Q: The target is a bacterial DUF2835 family protein: MKQFTFRLSLSHDEVMLMYQGHAKRLVVRSEQGLTLELGIEKIRPFVAISGVHGYFRLKTQDDYRFISLERIN

The starting nanobody, numbered sequentially along its chain: EVQLVESGGGLVQPGRSLTLSCAASGFPFDSITYGWYRQAPGKQRELVAAIRSGGTKYADSVKGRFTISRDNAKNSIYLQMNSLRPEDTALYYCAAYVPLSTVSLVYWGQGTQVTVSS

Here is the predicted structure of the unmutated complex.
Amino acid sequence: MKQFTFRLSLSHDEVMLMYQGHAKRLVVRSEQGLTLELGIEKIRPFVAISGVHGYFRLKTQDDYRFISLERIN
Amino acid sequence: EVQLVESGGGLVQPGRSLTLSCAASGFPFDSITYGWYRQAPGKQRELVAAIRSGGTKYADSVKGRFTISRDNAKNSIYLQMNSLRPEDTALYYCAAYVPLSTVSLVYWGQGTQVTVSS
């Protein structure tokens, strides 16, 4: 199991662009140095009126298959 | 609606050439980075070439053989593939990267198959 941490700070308008434009994937740089690609559905539970804001932990299997995404701050 | 549509794939003999095209529509930005990626069966998707306002970038395995270009008037991106080899066989995808404040959005086309075989 692997873990990665990163911060998201997306405005309301940026989140709207994500879901209205049929975007499929996000690309984000983790604090561990790896560049991550996630399906946009993975952040949907964290969408609020002001957008998506917080500090996140991604857990993956050793082959990088998705296990979980948690907001830790 | 944002769309990327690839074309130009096919079956070719080693040493021959192909040109791939990607028609881009519905993008709200002029300064998008576009790329060509490929994925062979059982392998991870890899970057082949990318183009942005500041220049181009190529994977080492294709330098000198492949050239990425764009035609802004036609909203199209091209990959000229010369001196094709069997190891170039893959599904080729066009991708567009839209930068946001802390992430990038990636849009993918459906892919066009390139098969290089004797």

A: All structures and binding outcomes here are a model's predictions, not assay measurements.

Q: What does L100V+T102V+L105D+Y107D do in the binder's CDR3?

A: This mutant is less likely to bind, by the model, so the start remains the incumbent. It has no reliable pose. Originally, binder L100 touches target L10 and E14, T102 bonds to target S9, L105 meets target M18 and A23, and Y107 covers target G21 to A23. Aspartates may suit those last, largely nonpolar spots poorly.

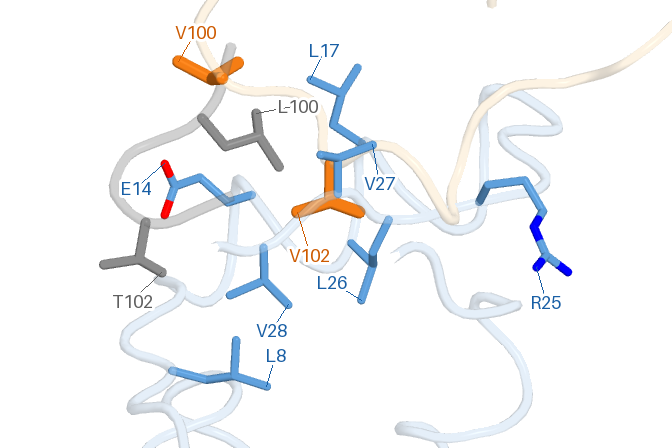
L100V+T102V overlaid on the earlier pose, with old side chains gray, new ones orange, and target residues, including E14 and L26, blue. Each close-up shows one of several predicted models, with close polar atoms joined by dashes; the description keeps to bonds found in a majority of the models.

Q: And V103A, in the same loop?

A: The model finds it more likely to bind, and it becomes the incumbent. Valine touches target L26 and V28, alanine only L26. Binder framework residue W108 gains a backbone hydrogen bond with target A23, although binder L105 and Y107 lose their packing there. The smaller side chain may let the loop settle differently.

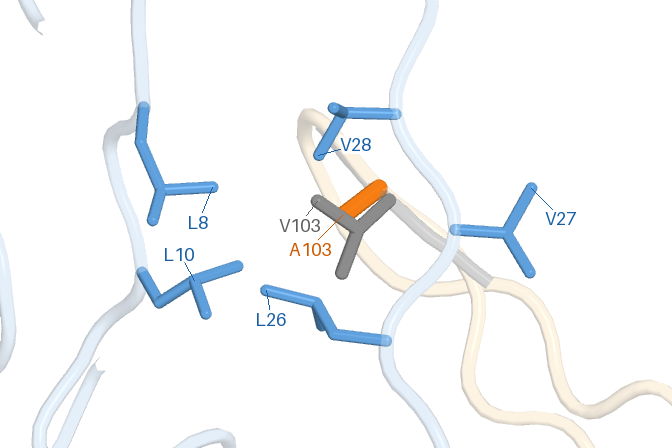
V103A beside target L26 and V28.

Q: What about L100Y+V106D?

A: Binding is predicted to be far less likely, and the pose is uncertain. In the incumbent, V106 lies against target R25, V27 and E37. Aspartate might repel that glutamate, while tyrosine might crowd target L10 and E14.

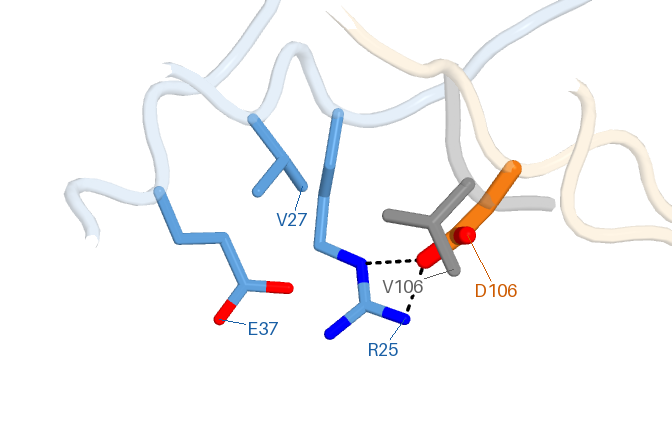
V106D with target R25, V27 and E37.

Q: How does T102N+L105W fare?

A: By the model, it is less likely to bind. Asparagine hydrogen-bonds to the target backbone at R7 instead of S9. Tryptophan keeps leucine's contacts with target L17, M18 and L26, adds R25 and I40, and bonds to the E14 backbone. Wider contact evidently need not mean improvement.

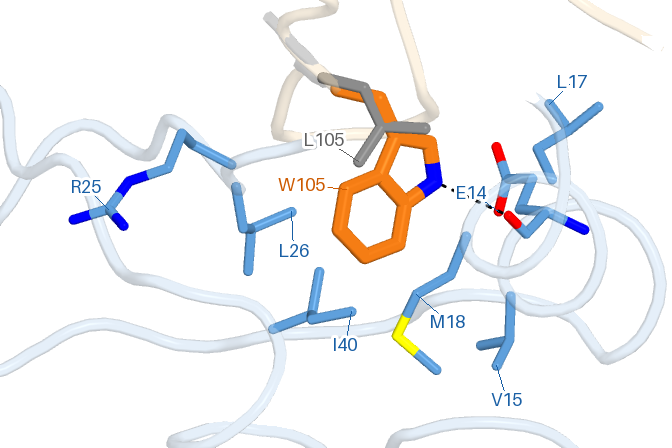
L105W among target L17, M18, L26 and I40.

Q: What comes of L100I+T102V+A103W+S104V?

A: The mutant is modelled as far less likely to bind, with no dependable placement. Tryptophan adds bulk by target L26, where trimming helped, and valine removes binder T102's hydroxyl near target S9. No swap can be blamed individually.

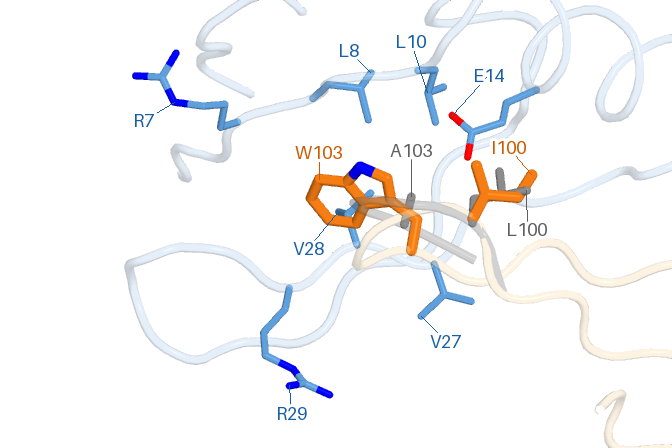
A103W+L100I near target L8, L10, E14 and V28.

Q: And T102S alone?

A: It is about as likely to bind, by the model, so the incumbent stays. Serine keeps threonine's hydroxyl, its contact with target S9 and the bond to that residue's backbone, suggesting the methyl group is dispensable.

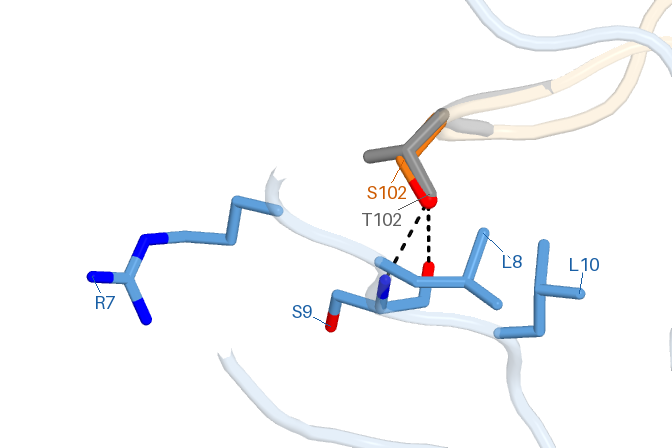
T102S beside target S9.

Q: What about T102S+V106L?

A: This pair is predicted to be more likely to bind, and both swaps carry forward. Since T102S alone is neutral, V106L probably supplies the gain. Leucine keeps the backbone bond with target R25 but loses valine's packing on R25, V27 and E37. Binder W108 now rests against target K24 and R25, so the benefit may be indirect.

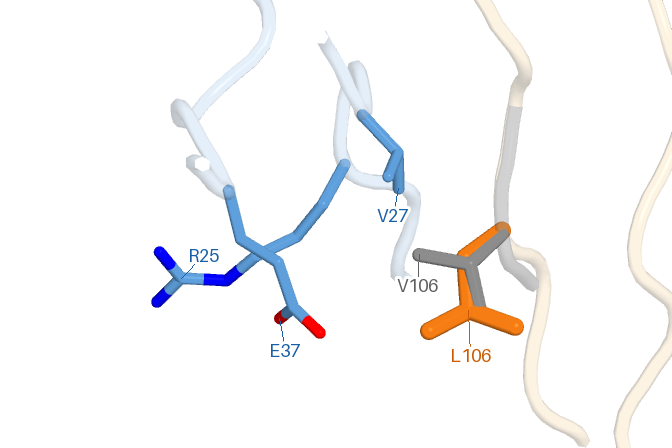
V106L near target R25, V27 and E37.

Q: How does L105T+Y107L compare?

A: The computed likelihood of binding is about unchanged, and neither swap is kept. Threonine holds target M18, trades L17 for A23 and bonds to the R25 backbone. Leucine replaces tyrosine's hydrogen bond to the target L17 backbone with packing on L17 and G21. Binder W108 gains a backbone bond while L106 loses one, so the changes may cancel.

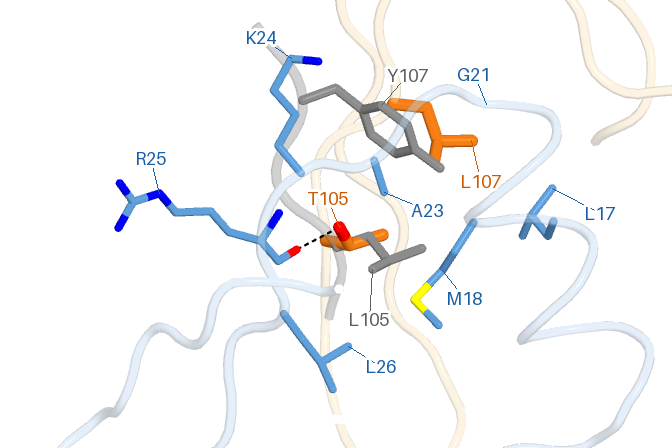
Y107L+L105T with target L17, M18, G21 and R25.

Q: And S104A+L106Q?

A: The model rates it less likely to bind. The backbone bonds to target V27 and R25 survive, and glutamine adds contact with V27. However, binder F29 leaves target L17 and binder W108 leaves target R25, which may explain the decline.

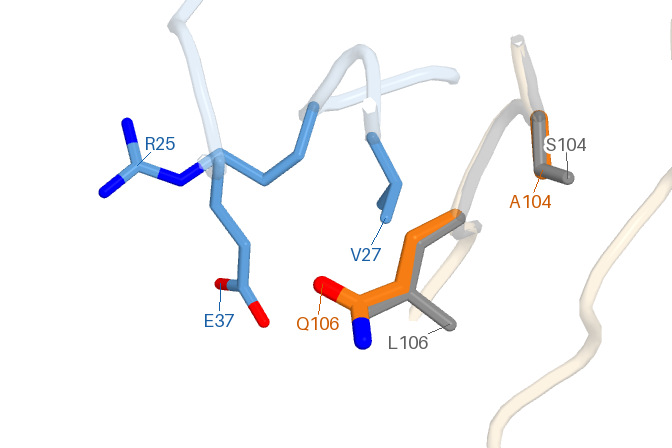
L106Q+S104A alongside target R25 and V27.

Q: What about P28D+S101T+S104N+L106K, which extends into CDR1?

A: Binding becomes less likely, by the model. Lysine forms a salt bridge with target E37, and threonine and asparagine preserve the bonds to target E14 and V27. Aspartate loses proline's contact with target L17, one possible cost that the new charge pair does not offset.

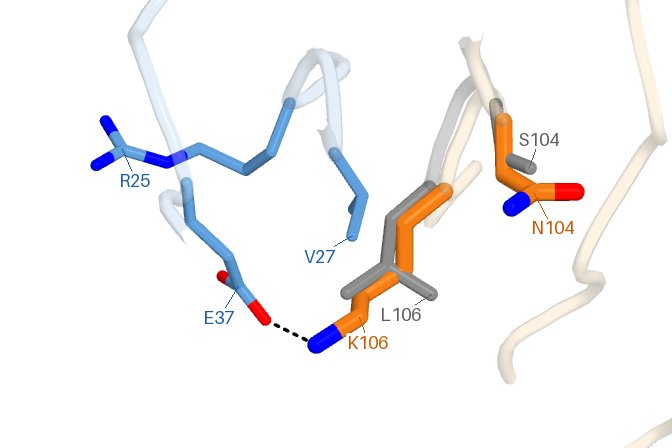
L106K+S104N near target V27 and E37.

Q: What does S104I+L105Q do?

A: It makes predicted binding far less likely. Isoleucine retains the backbone bond with target V27. Glutamine keeps target M18 and bonds to the R25 backbone, but gives up L17. Threonine here made a similar trade in a neutral mutant, so suspicion falls partly on S104I, though the contacts do not explain so large a drop.

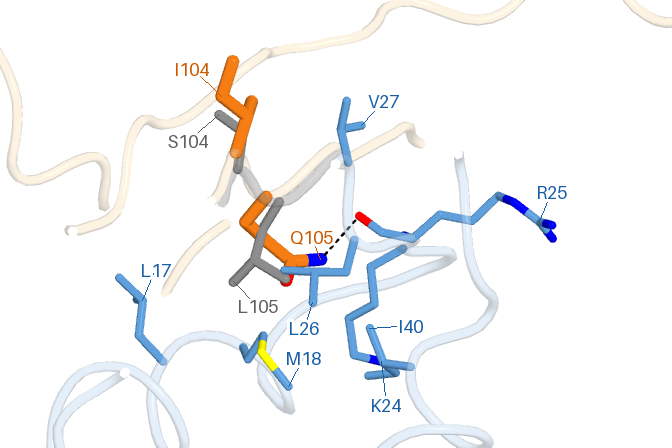
L105Q+S104I with target L17, M18, R25 and V27.

Q: And L100D+S104V?

A: The model considers it far less likely to bind and cannot place it reliably. Aspartate replaces a leucine lying against target L10 and E14, plausibly exchanging nonpolar contact for charge repulsion. The valine opposite target V27 may also contribute.

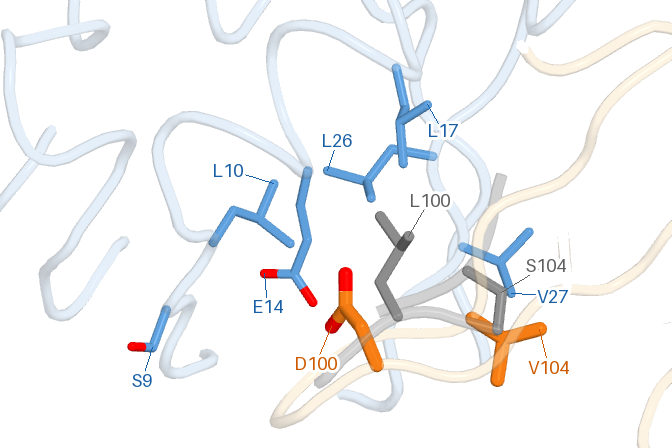
L100D+S104V near target L10, E14 and V27.

Q: How about S102L+S104I+L105I+Y107Q?

A: This one is far less likely to bind, according to the model. Leucine loses serine's bond to the target S9 backbone, and glutamine loses tyrosine's to target L17, touching K24 instead. The isoleucines preserve their positions' contacts, but binder F29 and W108 lose some packing. The missing hydrogen bonds are a plausible cause.

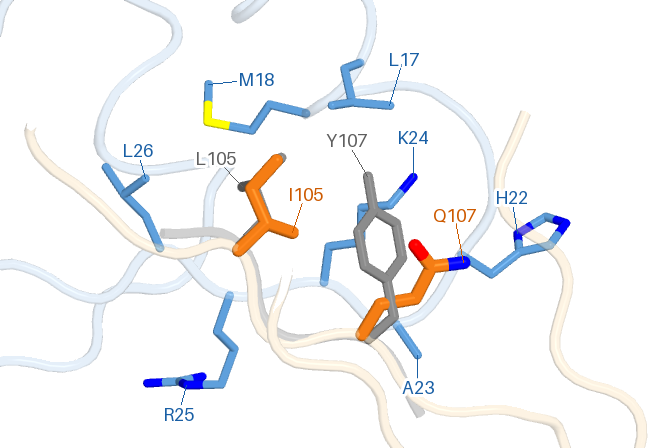
L105I+Y107Q among target L17, M18 and K24.

Q: What happens with F29G+Y97R+L100W+L106V?

A: Modelled binding is far less likely. Tryptophan extends leucine's reach to target L17, M18 and L26, and valine keeps the bond with target R25. But glycine loses target L17, and arginine only grazes target V27, where tyrosine packed. Binder S101 also loses a bond to target E14, and binder W108 its packing, perhaps because the bulky ring displaces the loop.

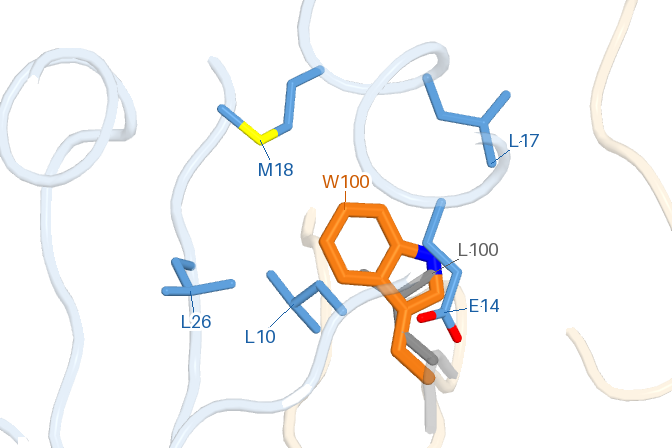
L100W with target L10, E14, L17 and M18.

Q: And F29T+S101R+S102T+S104D?

A: By the model it is more likely to bind, and it takes over as incumbent. Arginine exchanges serine's side-chain bond to target E14 for one to S9, while its backbone still holds E14. Binder T102 and D104 keep the bonds to target S9 and V27. Binder T29 lacks phenylalanine's contact with target L17, and binder L100 loses target L10. Arginine's new bond may help, but no swap is isolated.

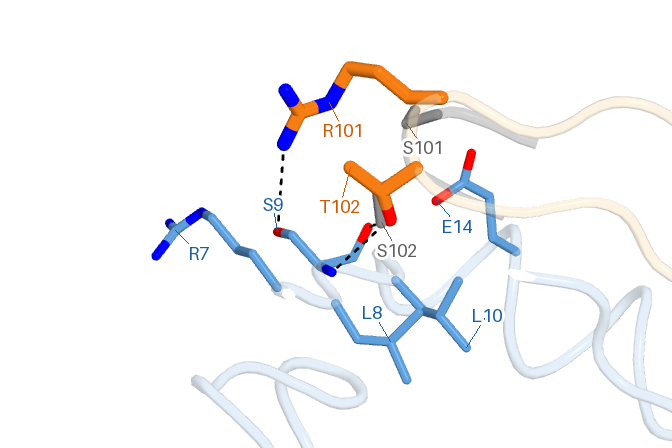
S102T+S101R beside target S9 and E14.

Q: What about Y97L+L100M+R101D+L105D?

A: The prediction is that it is far less likely to bind, with no trustworthy pose. One aspartate replaces the arginine next to acidic target E14, and the other replaces the leucine covering target L17, M18 and A23. Repulsion and burial of charge are both plausible penalties.

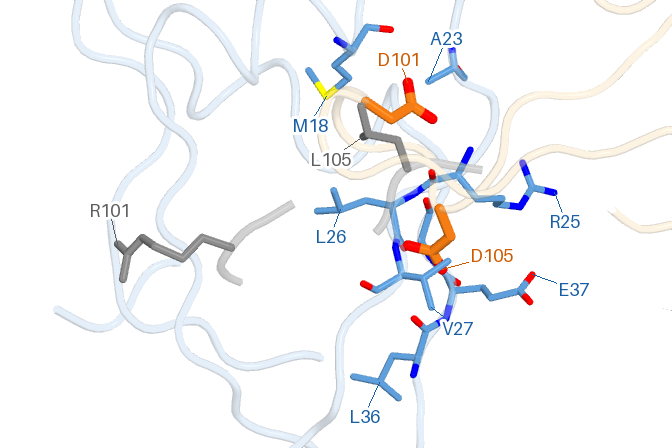
L105D+R101D overlaid on the earlier pose, with target M18, A23, R25 and E37.

Q: Which design is best overall?

A: It carries F29T+S101R+V103A+S104D+V106L, with position 102 back to threonine. The model finds it far more likely to bind than the start, with moderate confidence in the interface.

Its sequence is: EVQLVESGGGLVQPGRSLTLSCAASGFPTDSITYGWYRQAPGKQRELVAAIRSGGTKYADSVKGRFTISRDNAKNSIYLQMNSLRPEDTALYYCAAYVPLRTADLLYWGQGTQVTVSS

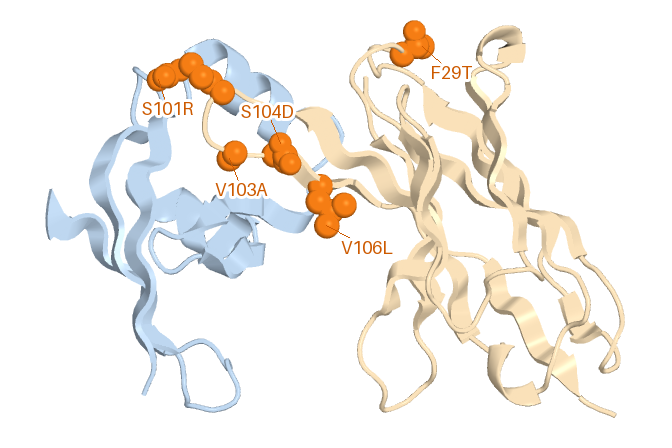
The final complex, target pale blue and binder pale orange, with side chains that differ from the start as orange spheres.

Q: What does this target want from a binder?

A: The predictions favor a CDR3 whose backbone, at 104 and 106, pairs with the target strand from K24 to V27. Along that stretch they prefer a small alanine at binder 103, the clearest single result, and probably leucine at 106. Serine or aspartate fits at 104.

They also favor leucines at binder 100 and 105 against the target's helical E14, L17 and M18, serine or arginine at 101 for hydrogen bonding, and a small hydroxyl side chain at 102 for target S9. Binder Y107 and W108 cover target G21 to R25, although L105T+Y107L is tolerated.

The predictions argue against replacing binder L100, putting tryptophan at 103 or valine or isoleucine at 104, and placing aspartate at 105 or 106. Those warnings come from combined swaps, so each remains an inference.